The binder covers a largely hydrophobic surface on a type II toxin-antitoxin system RatA family toxin from a Gammaproteobacteria bacterium. Leucine-rich helices and strands form this patch, with loops and charged residues around it.

Target sequence: MPAHATRRTLPWSCEQLFDLAADVERYPEFIPGWQNVRVLERSNNRLTVEQCLGLGPLQHCFTSSAVLERPSRLTVSSSDEPFRELHIEWLFEAAGNHCITTLTVSLEIDNPLLENAAETLFILGSDDIIARFEQRAREVFGVNHDNSRE

Starting binder: MKSKEELIKEYAEKFIEKVKSGGIKDVRKDMIEAVEEFKKVFPDDPLEGRANRMLLLAYIFIKLIKNQ

Structure prediction before any mutation:
């Protein structure tokens, strides 16, 4: 699958936005279908994370590795079933008092039916996730007035 | 009356039955169509954003994983 990227220029610092994205245990509070996030291991700039995707009793859990390069990049990867490879990247680039935030997703699954379904979920999901991330940032950090004119 | 979760399950299972019967030719197109049909019955709530779309697609994906 080619990588899919979604980008927004957001009116908060890259440090604030990175810290929001890195707080993975709070994802169930604002990302639909994200359940039971658990950090299994923490060391320096790496996390091992177990998360479940689901609705009610129907869920699928998998383990991923996160690399934290504060404040500019958060990379998440997994080879846990059903993924041959799952790669998610948050990129944060300073632009004055704004932060250009890019969410990139790519994946491979050996089963073509599952791969196409996952692509549809993660491509459309990444567009929804970055919008919800912005909404969450407004709740946590507040709304900036007209600074978006830059 | 049916809840959001019950409707999601209903529409996802319709998609799964279509897969089992060989009626899916373009998975991405058919999943997007399922989302659009579901929105006619249970439109997205501004407070929830696009929660319905994400939940329906996630449900379908998980069912496909478990049915392989």
């Amino acid at each position: 699958m080619p990588a899919h990227a979604t980008r927004r220029t957001l009116p908060w610092s890259c440090e604030q936005l990175f810290d929001l994205a890195a707080d993975v245990e709070r994802y169930p509070e604002f990302i639909p279908g994200w359940q039971n996030v658990r950090v299994l291991e923490r060391s320096n700039n790496r996390l091992t994370v177990e998360q479940c995707l689901g609705l009610g009793p129907l869920q699928h859990c998998f383990t991923s590795s996160a690399v934290l390069e504060r404040p500019s990049r958060l990379t998440v990867s997994s080879s846990d079933e059903p993924f041959r490879e799952l790669h998610i990247e948050w990129l944060f680039e300073a632009a004055g008092n704004h932060c250009i935030t890019t969410l990139t997703v790519s994946l491979e699954i050996d089963n073509p039916l599952l791969e196409n379904a996952a692509e549809t979920l993660f491509i459309l999901g990444s567009d929804d996730i970055i919008a919800r991330f912005e909404q969450r940032a407004r709740e946590v950090f507040g709304v900036n007035h007209d600074n978006s004119r830059e | 009356m049916k809840s959001k979760e019950e409707l999601i399950k209903e529409y996802a299972e319709k998609f799964i039955e279509k897969v089992k019967s060989g009626g899916i030719k373009d998975v991405r197109k058919d999943m997007i169509e399922a989302v659009e049909e579901f929105k006619k019955v249970f439109p997205d709530d501004p407070l929830e954003g696009r929660a319905n779309r994400m939940l329906l697609l996630a449900y379908i994906f998980i069912k496909l994983i478990k049915n392989q």

The binder has three helices, and the third supplies most of the interface. All structures and binding outcomes here are computational predictions, and none has been measured. Each step edits the best design so far and is compared with it.

## Step 1: V19A, Y59T, I62V

Problem: Binder Val19 grazes target Leu113, Tyr59 rests on target Leu55 and Leu58, and Ile62 meets target Leu53, Leu58, Gln59 and His60. What happens when all three shrink?

Solution: Predicted binding is stronger, and all three edits are carried forward. Val62 keeps the same partners, Thr59 only brushes its leucines, and Ala19 has no steady contact. Binder Phe61 replaces Ala58 against target Leu53, so the helix may seat better, though no single edit can be credited.

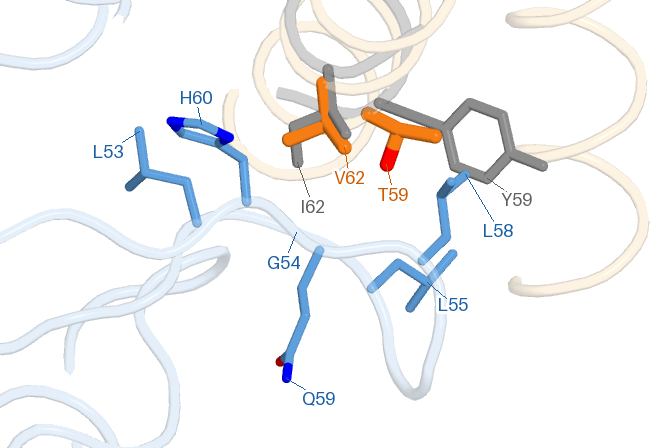
I62V and Y59T beside target Leu53, Leu55, Leu58 and His60, with old side chains gray, new ones orange and target residues blue. Each close-up shows one of several predicted models, with close polar atoms joined by dashes; some don't hold up in repeat predictions, and the text doesn't count them.

## Step 2: L47M

Problem: Binder Leu47, early in helix 3, just reaches target Arg132. Does a longer, flexible methionine matter?

Solution: The edit is predicted to be neutral and is not kept. Met47 skims target Ala131, Arg132 and Gln135, probably too lightly to count.

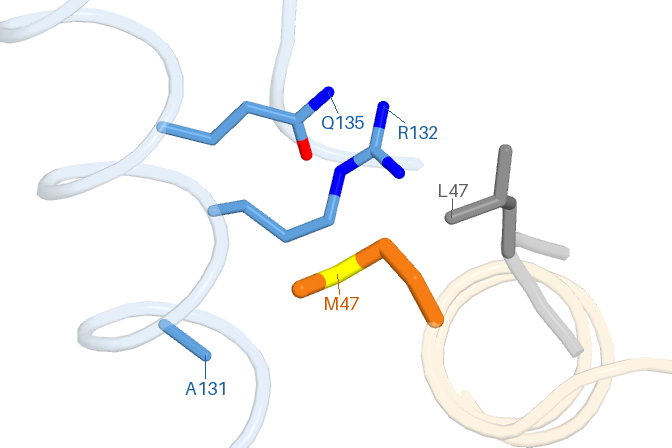
L47M near target Ala131, Arg132 and Gln135.

## Step 3: L57N

Problem: Binder Leu57, midway along helix 3, lies against target Leu121 and Leu124. Can a similarly sized asparagine serve?

Solution: The variant comes out far behind in the prediction and is discarded. It cannot be placed reliably on the target, plausibly because burying a polar amide among leucines is costly.

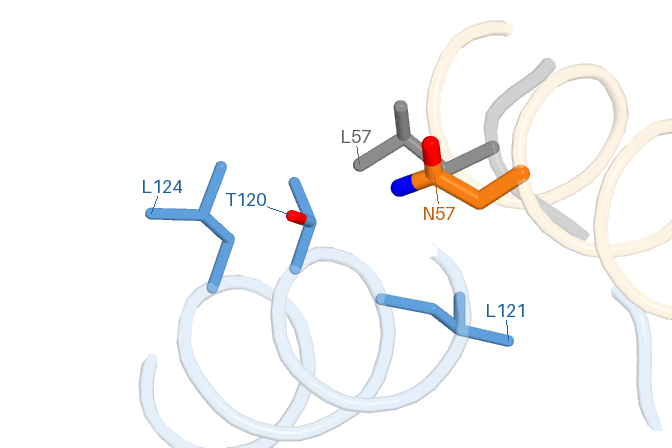
L57N laid onto the earlier pose, with target Thr120, Leu121 and Leu124.

## Step 4: E5G

Problem: Binder Glu5, in helix 1, leans on target Leu55. What follows from removing its side chain?

Solution: Predicted binding is much weaker, so Glu5 stays. Gly5 hardly reaches the leucine, and packing is lost at target Thr120, Leu124 and Asp128. Glycine may both remove support and loosen the helix.

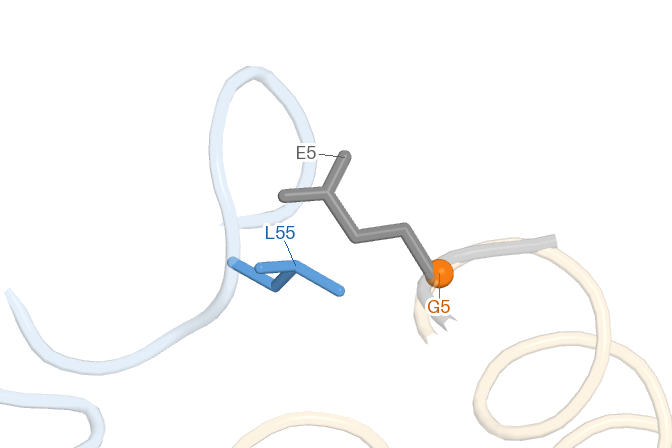
E5G beside target Leu55.

## Step 5: K4N, L47M, K63L

Problem: Binder Lys4 has no steady contact, Leu47 grazes target Arg132, and Lys63 rests on target Leu58. How does this less positively charged combination fare?

Solution: It comes out level in the prediction and is set aside. Asn4 stays off the target, while Met47 and Leu63 only brush the same partners. A more hydrophobic side chain need not pack more closely.

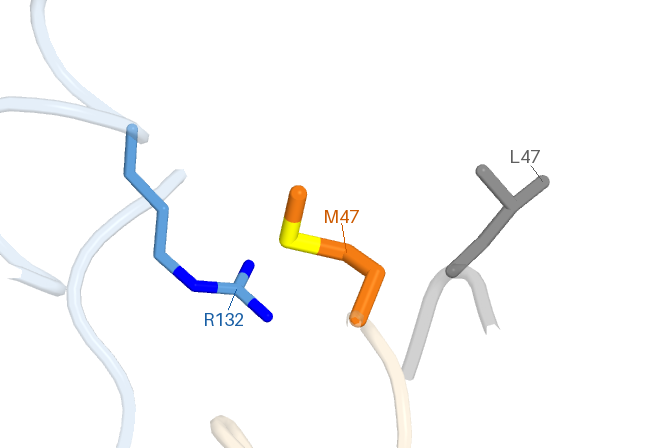
L47M beside target Arg132.

## Step 6: K9W

Problem: Binder Lys9, in helix 1, lies against target Leu55. What does a large aromatic ring do here?

Solution: Affinity is expected to stay about the same, and Lys9 remains. Trp9 reaches target Pro57 and Leu58 as well as Leu55, but these added contacts may be too exposed to contribute much.

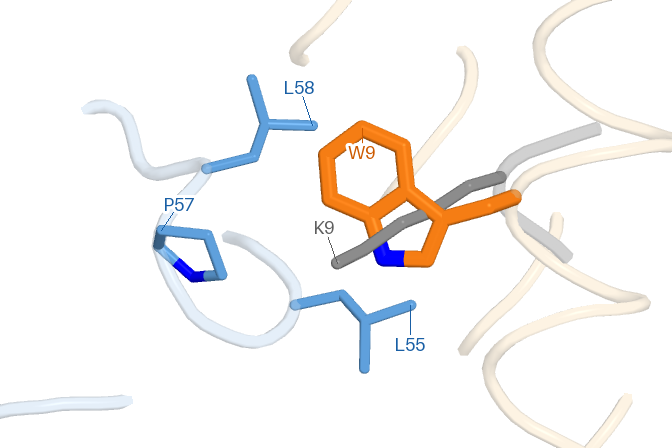
K9W with target Leu55, Pro57 and Leu58.

## Step 7: I65F

Problem: Binder Ile65, late in helix 3, touches target His60 and Pro82. How does phenylalanine compare?

Solution: Predicted binding hardly changes, and the edit is dropped. Phe65 adds target Glu81 and Leu114, while binder Gln68 loses that leucine, so gains and losses may cancel.

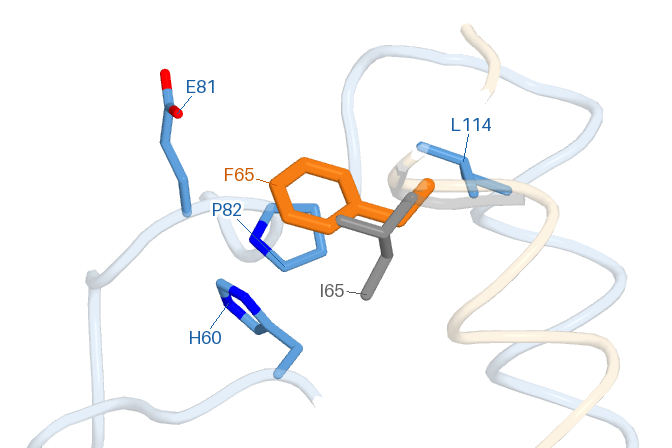
I65F among target His60, Glu81, Pro82 and Leu114.

## Step 8: A34T, L47M, M54Q

Problem: Binder Ala34 has no steady contact, Leu47 skims target Arg132, and Met54 sits against target Pro32, Gly125, Asp128 and Ile129. What comes of changing them together?

Solution: The set is predicted to be neutral and is not adopted. Thr34 and Met47 add no contacts, and Gln54 retains only target Pro32, suggesting that the wider packing of Met54 is dispensable.

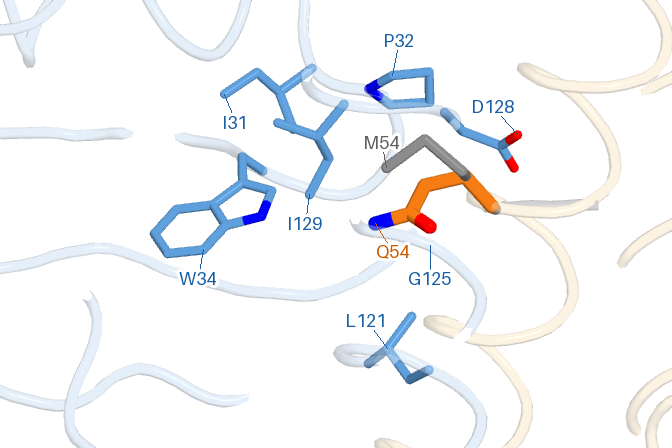
M54Q with target Pro32, Gly125, Asp128 and Ile129.

## Step 9: V27Q

Problem: Binder Val27, in helix 2, nestles against target Leu113, Asn116 and Ala117. Would glutamine, which can form hydrogen bonds, suit this spot?

Solution: The edit is expected to reduce affinity greatly and is rejected. Gln27 hydrogen-bonds to the backbone of target Leu113 but loses Ala117. The bond probably cannot repay the loss of a compact nonpolar fit.

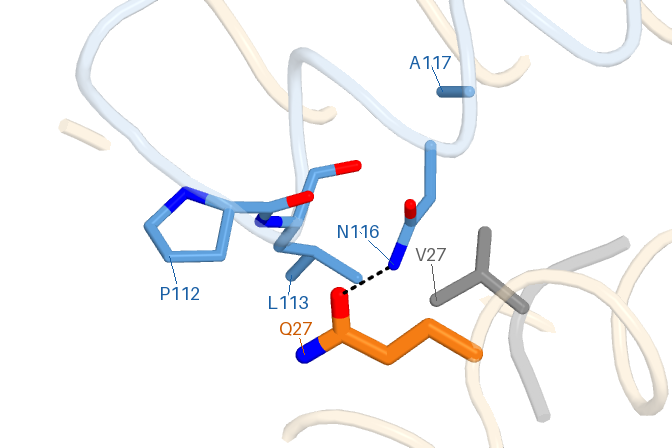
V27Q beside target Leu113, Asn116 and Ala117.

## Step 10: V41E, L47M, L57N

Problem: Binder Val41 has no steady contact, Leu47 grazes target Arg132, and Leu57 meets target Leu121 and Leu124. Does asparagine behave differently in this company?

Solution: Predicted binding is again far weaker, and nothing is kept. The binder shifts, and none of the new residues holds a contact. L57N is the likely cause, given step 3, though V41E may contribute.

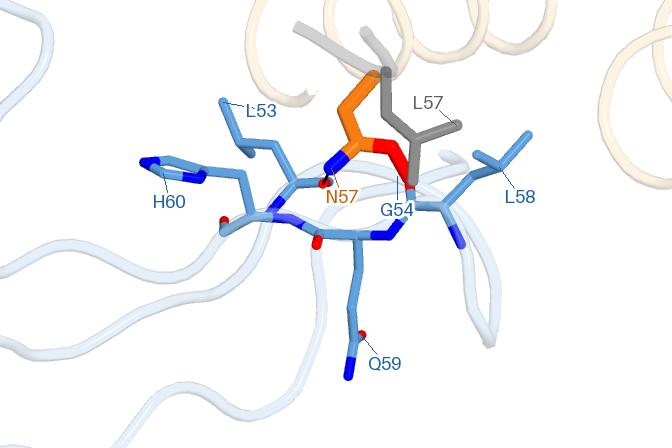
L57N with the old binder laid onto the new pose, near target Leu53, Leu58 and His60.

## Step 11: E5M, R53Y, L57F

Problem: Binder Glu5 touches target Leu55, Arg53 lies on target Leu124 and forms a salt bridge with Asp128, and Leu57 meets target Leu121 and Leu124. What do methionine and two aromatic rings bring?

Solution: The combination is predicted to be strongly deleterious and is dropped. Met5 keeps its contact, Tyr53 holds none, and Phe57 trades target Leu124 for Thr120. The lost salt bridge and the bulkier ring at position 57 may both matter.

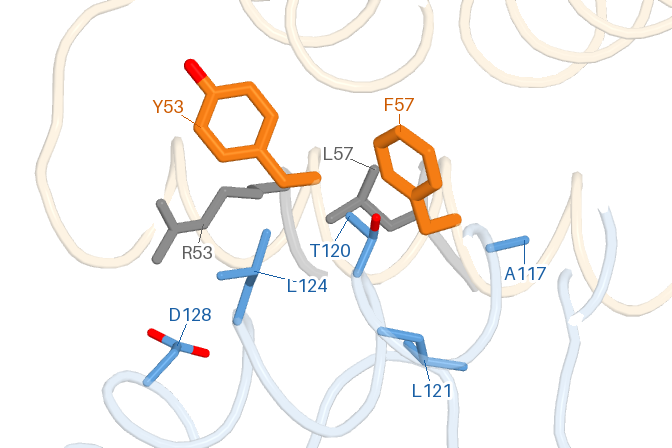
L57F and R53Y with target Thr120, Leu121, Leu124 and Asp128.

## Step 12: D44V

Problem: Binder Asp44, in the loop before helix 3, has no steady target contact. Does valine make a difference?

Solution: The variant comes out ahead in the prediction and becomes the best design so far. Val44 also stays off the target, so its contacts do not explain this. Binder Arg50 is no longer near the like charge of target Arg8, but that also happens in step 5 without benefit.

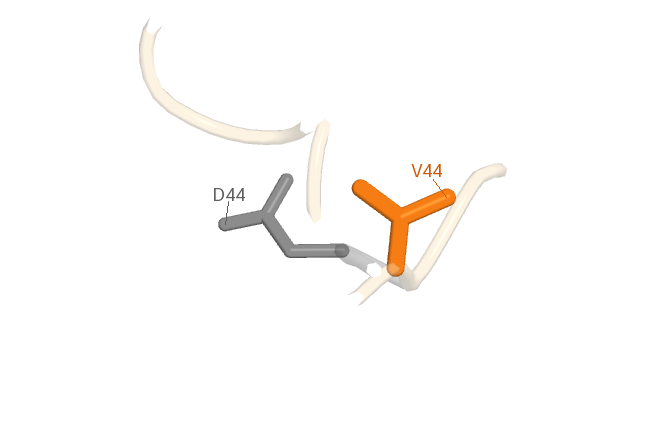
D44V, with no target residue close enough to be drawn.

## Step 13: R28K

Problem: Binder Arg28, in helix 2, rests on target Thr120. Is lysine equivalent?

Solution: The swap is predicted to be neutral, and Arg28 stays. Lys28 keeps the contact, suggesting that either long, positive side chain serves.

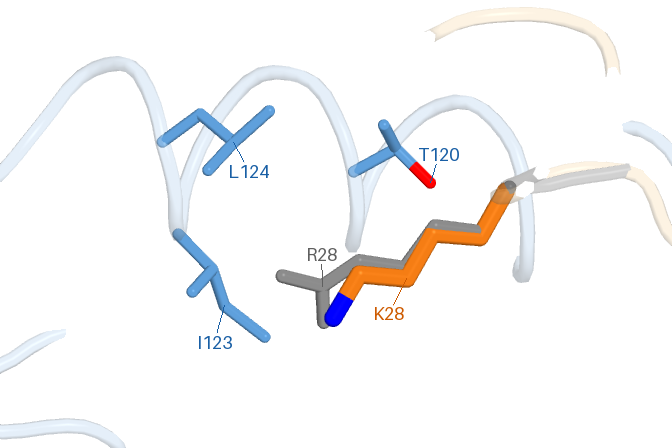
R28K near target Thr120, Ile123 and Leu124.

## Step 14: E5I, V27H, L55I

Problem: Binder Glu5 and Leu55 both touch the target's own Leu55, while Val27 meets target Leu113, Asn116 and Ala117. How do two isoleucines and a histidine fare?

Solution: They come out far behind in the prediction and are discarded. Both isoleucines keep target Leu55, and Ile55 adds target Pro32. His27 gains a backbone hydrogen bond with target Asn116 but loses Ala117, echoing step 9, although its effect is not isolated.

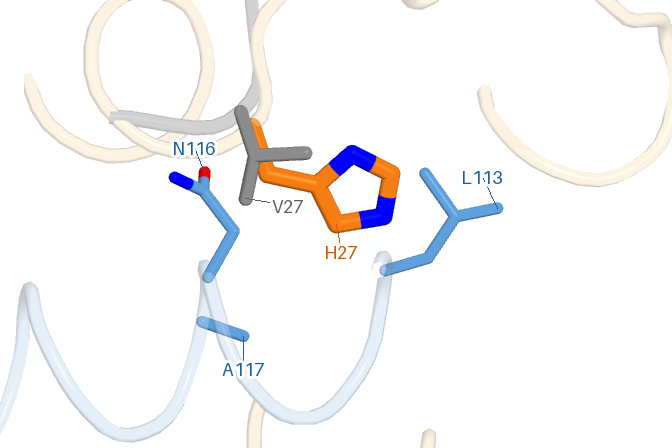
V27H beside target Leu113, Asn116 and Ala117.

## Step 15: A58W, T59W, K63S

Problem: On helix 3, binder Ala58 touches target Leu121, Thr59 brushes target Leu55 and Leu58, and Lys63 rests on that same Leu58. What follows from two tryptophans and a serine?

Solution: Predicted binding is weaker, and the edits are dropped. Trp58 adds target Gly33 and Leu53, Trp59 presses on both its leucines, and Ser63 scarcely reaches its partner. Binder Phe61 and Val62 lose target Leu53, so the bulk may displace existing packing.

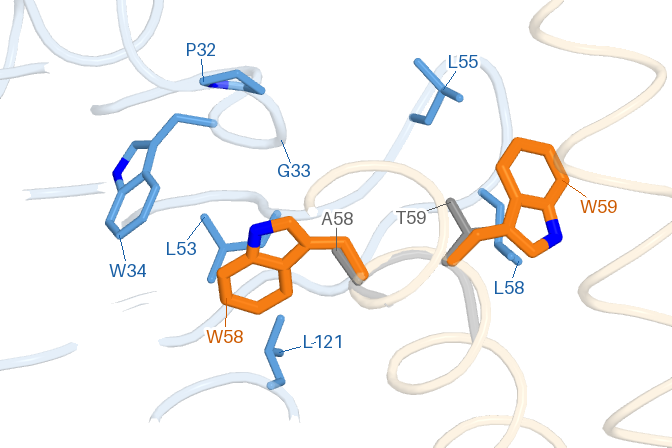
A58W and T59W among target Gly33, Leu53, Leu55, Leu58 and Leu121.

## Step 16: R28I, T59M, Q68N

Problem: Binder Arg28 touches target Thr120, Thr59 skims target Leu55 and Leu58, and the terminal Gln68 lies on target Leu114 and hydrogen-bonds to Asn111. What happens when all three change?

Solution: This set is expected to reduce affinity sharply and is not kept. The binder moves, leaving all three new residues without steady contacts. Shortening residues 28 and 68 may remove useful support, but the edits cannot be separated.

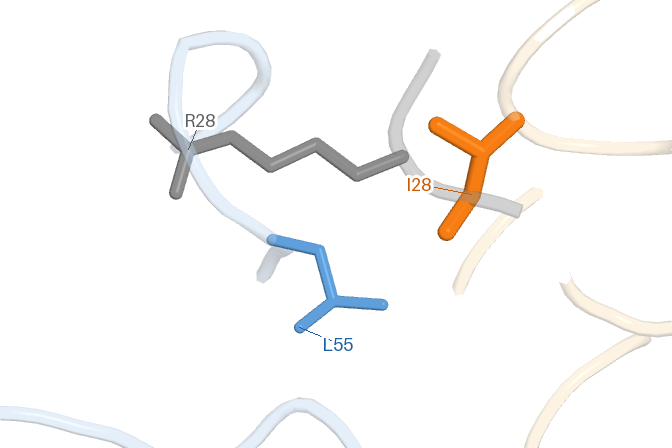
R28I with the old binder laid onto the new pose, near target Leu55.

## Step 17: E5D

Problem: Binder Glu5 leans on target Leu55. What about the same charge on a shorter side chain?

Solution: The two come out level in the prediction, so Glu5 remains. Asp5 preserves the packing that glycine largely loses, which may be all this position needs.

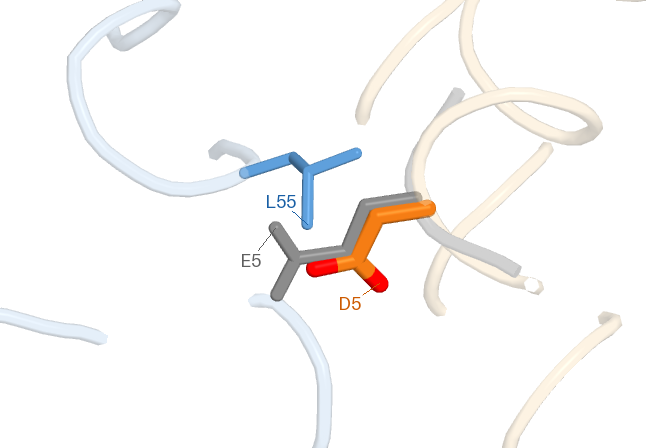
E5D beside target Leu55.

## Step 18: R28F, L64R, K66R

Problem: Binder Arg28 meets target Thr120, Leu64 meets target Leu113, and Lys66 lies along target Leu58 while hydrogen-bonding to the backbone of Gln59. How does this rearrangement of charge and hydrophobicity fare?

Solution: It is predicted to be highly deleterious and is rejected. No reliable binding arrangement emerges, so contacts cannot explain the result. Placing Arg64 against a target leucine is one plausible cause.

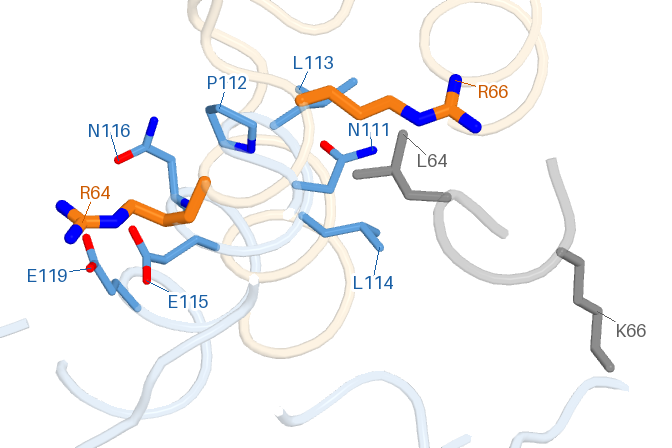
L64R and K66R laid onto the earlier pose, near target Asn111, Leu113 and Leu114.

## What the target wants

The best design overall comes from step 12 and carries V19A, D44V, Y59T and I62V. Its interface is modelled with confidence, and its predicted binding is much stronger than that of the start.

Final binder: MKSKEELIKEYAEKFIEKAKSGGIKDVRKDMIEAVEEFKKVFPVDPLEGRANRMLLLATIFVKLIKNQ

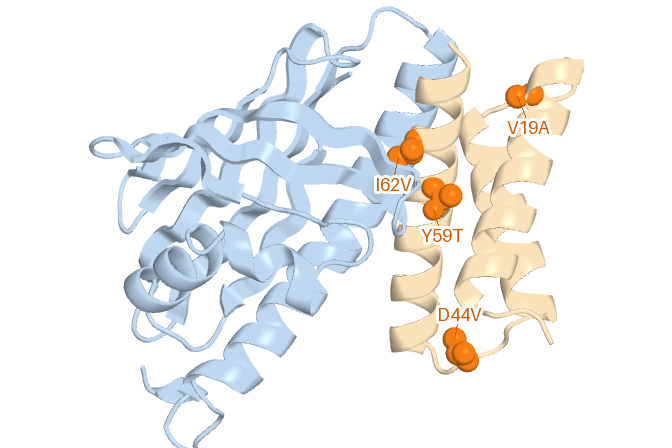
The whole final complex, with the target pale blue, the binder pale orange and the side chains changed from the start as orange spheres.

The predictions favor a hydrophobic face on binder helix 3, with leucine at 57 against target Leu121 and Leu124, and a compact nonpolar Val27 reaching target Ala117 from helix 2. Binder Phe61, Leu64 and the Arg53 salt bridge to target Asp128 also carry the modelled interface, though none is tested alone. Modest side chains at binder positions 58, 59 and 62 are favored as a group, as is valine over aspartate at loop position 44.

Either acidic residue serves at binder position 5, and arginine or lysine at 28, while extra contacts at 9, 47 and 65 bring no predicted gain. The predictions argue against polar replacements at 27 and 57, glycine at 5 and, less certainly, paired tryptophans at 58 and 59.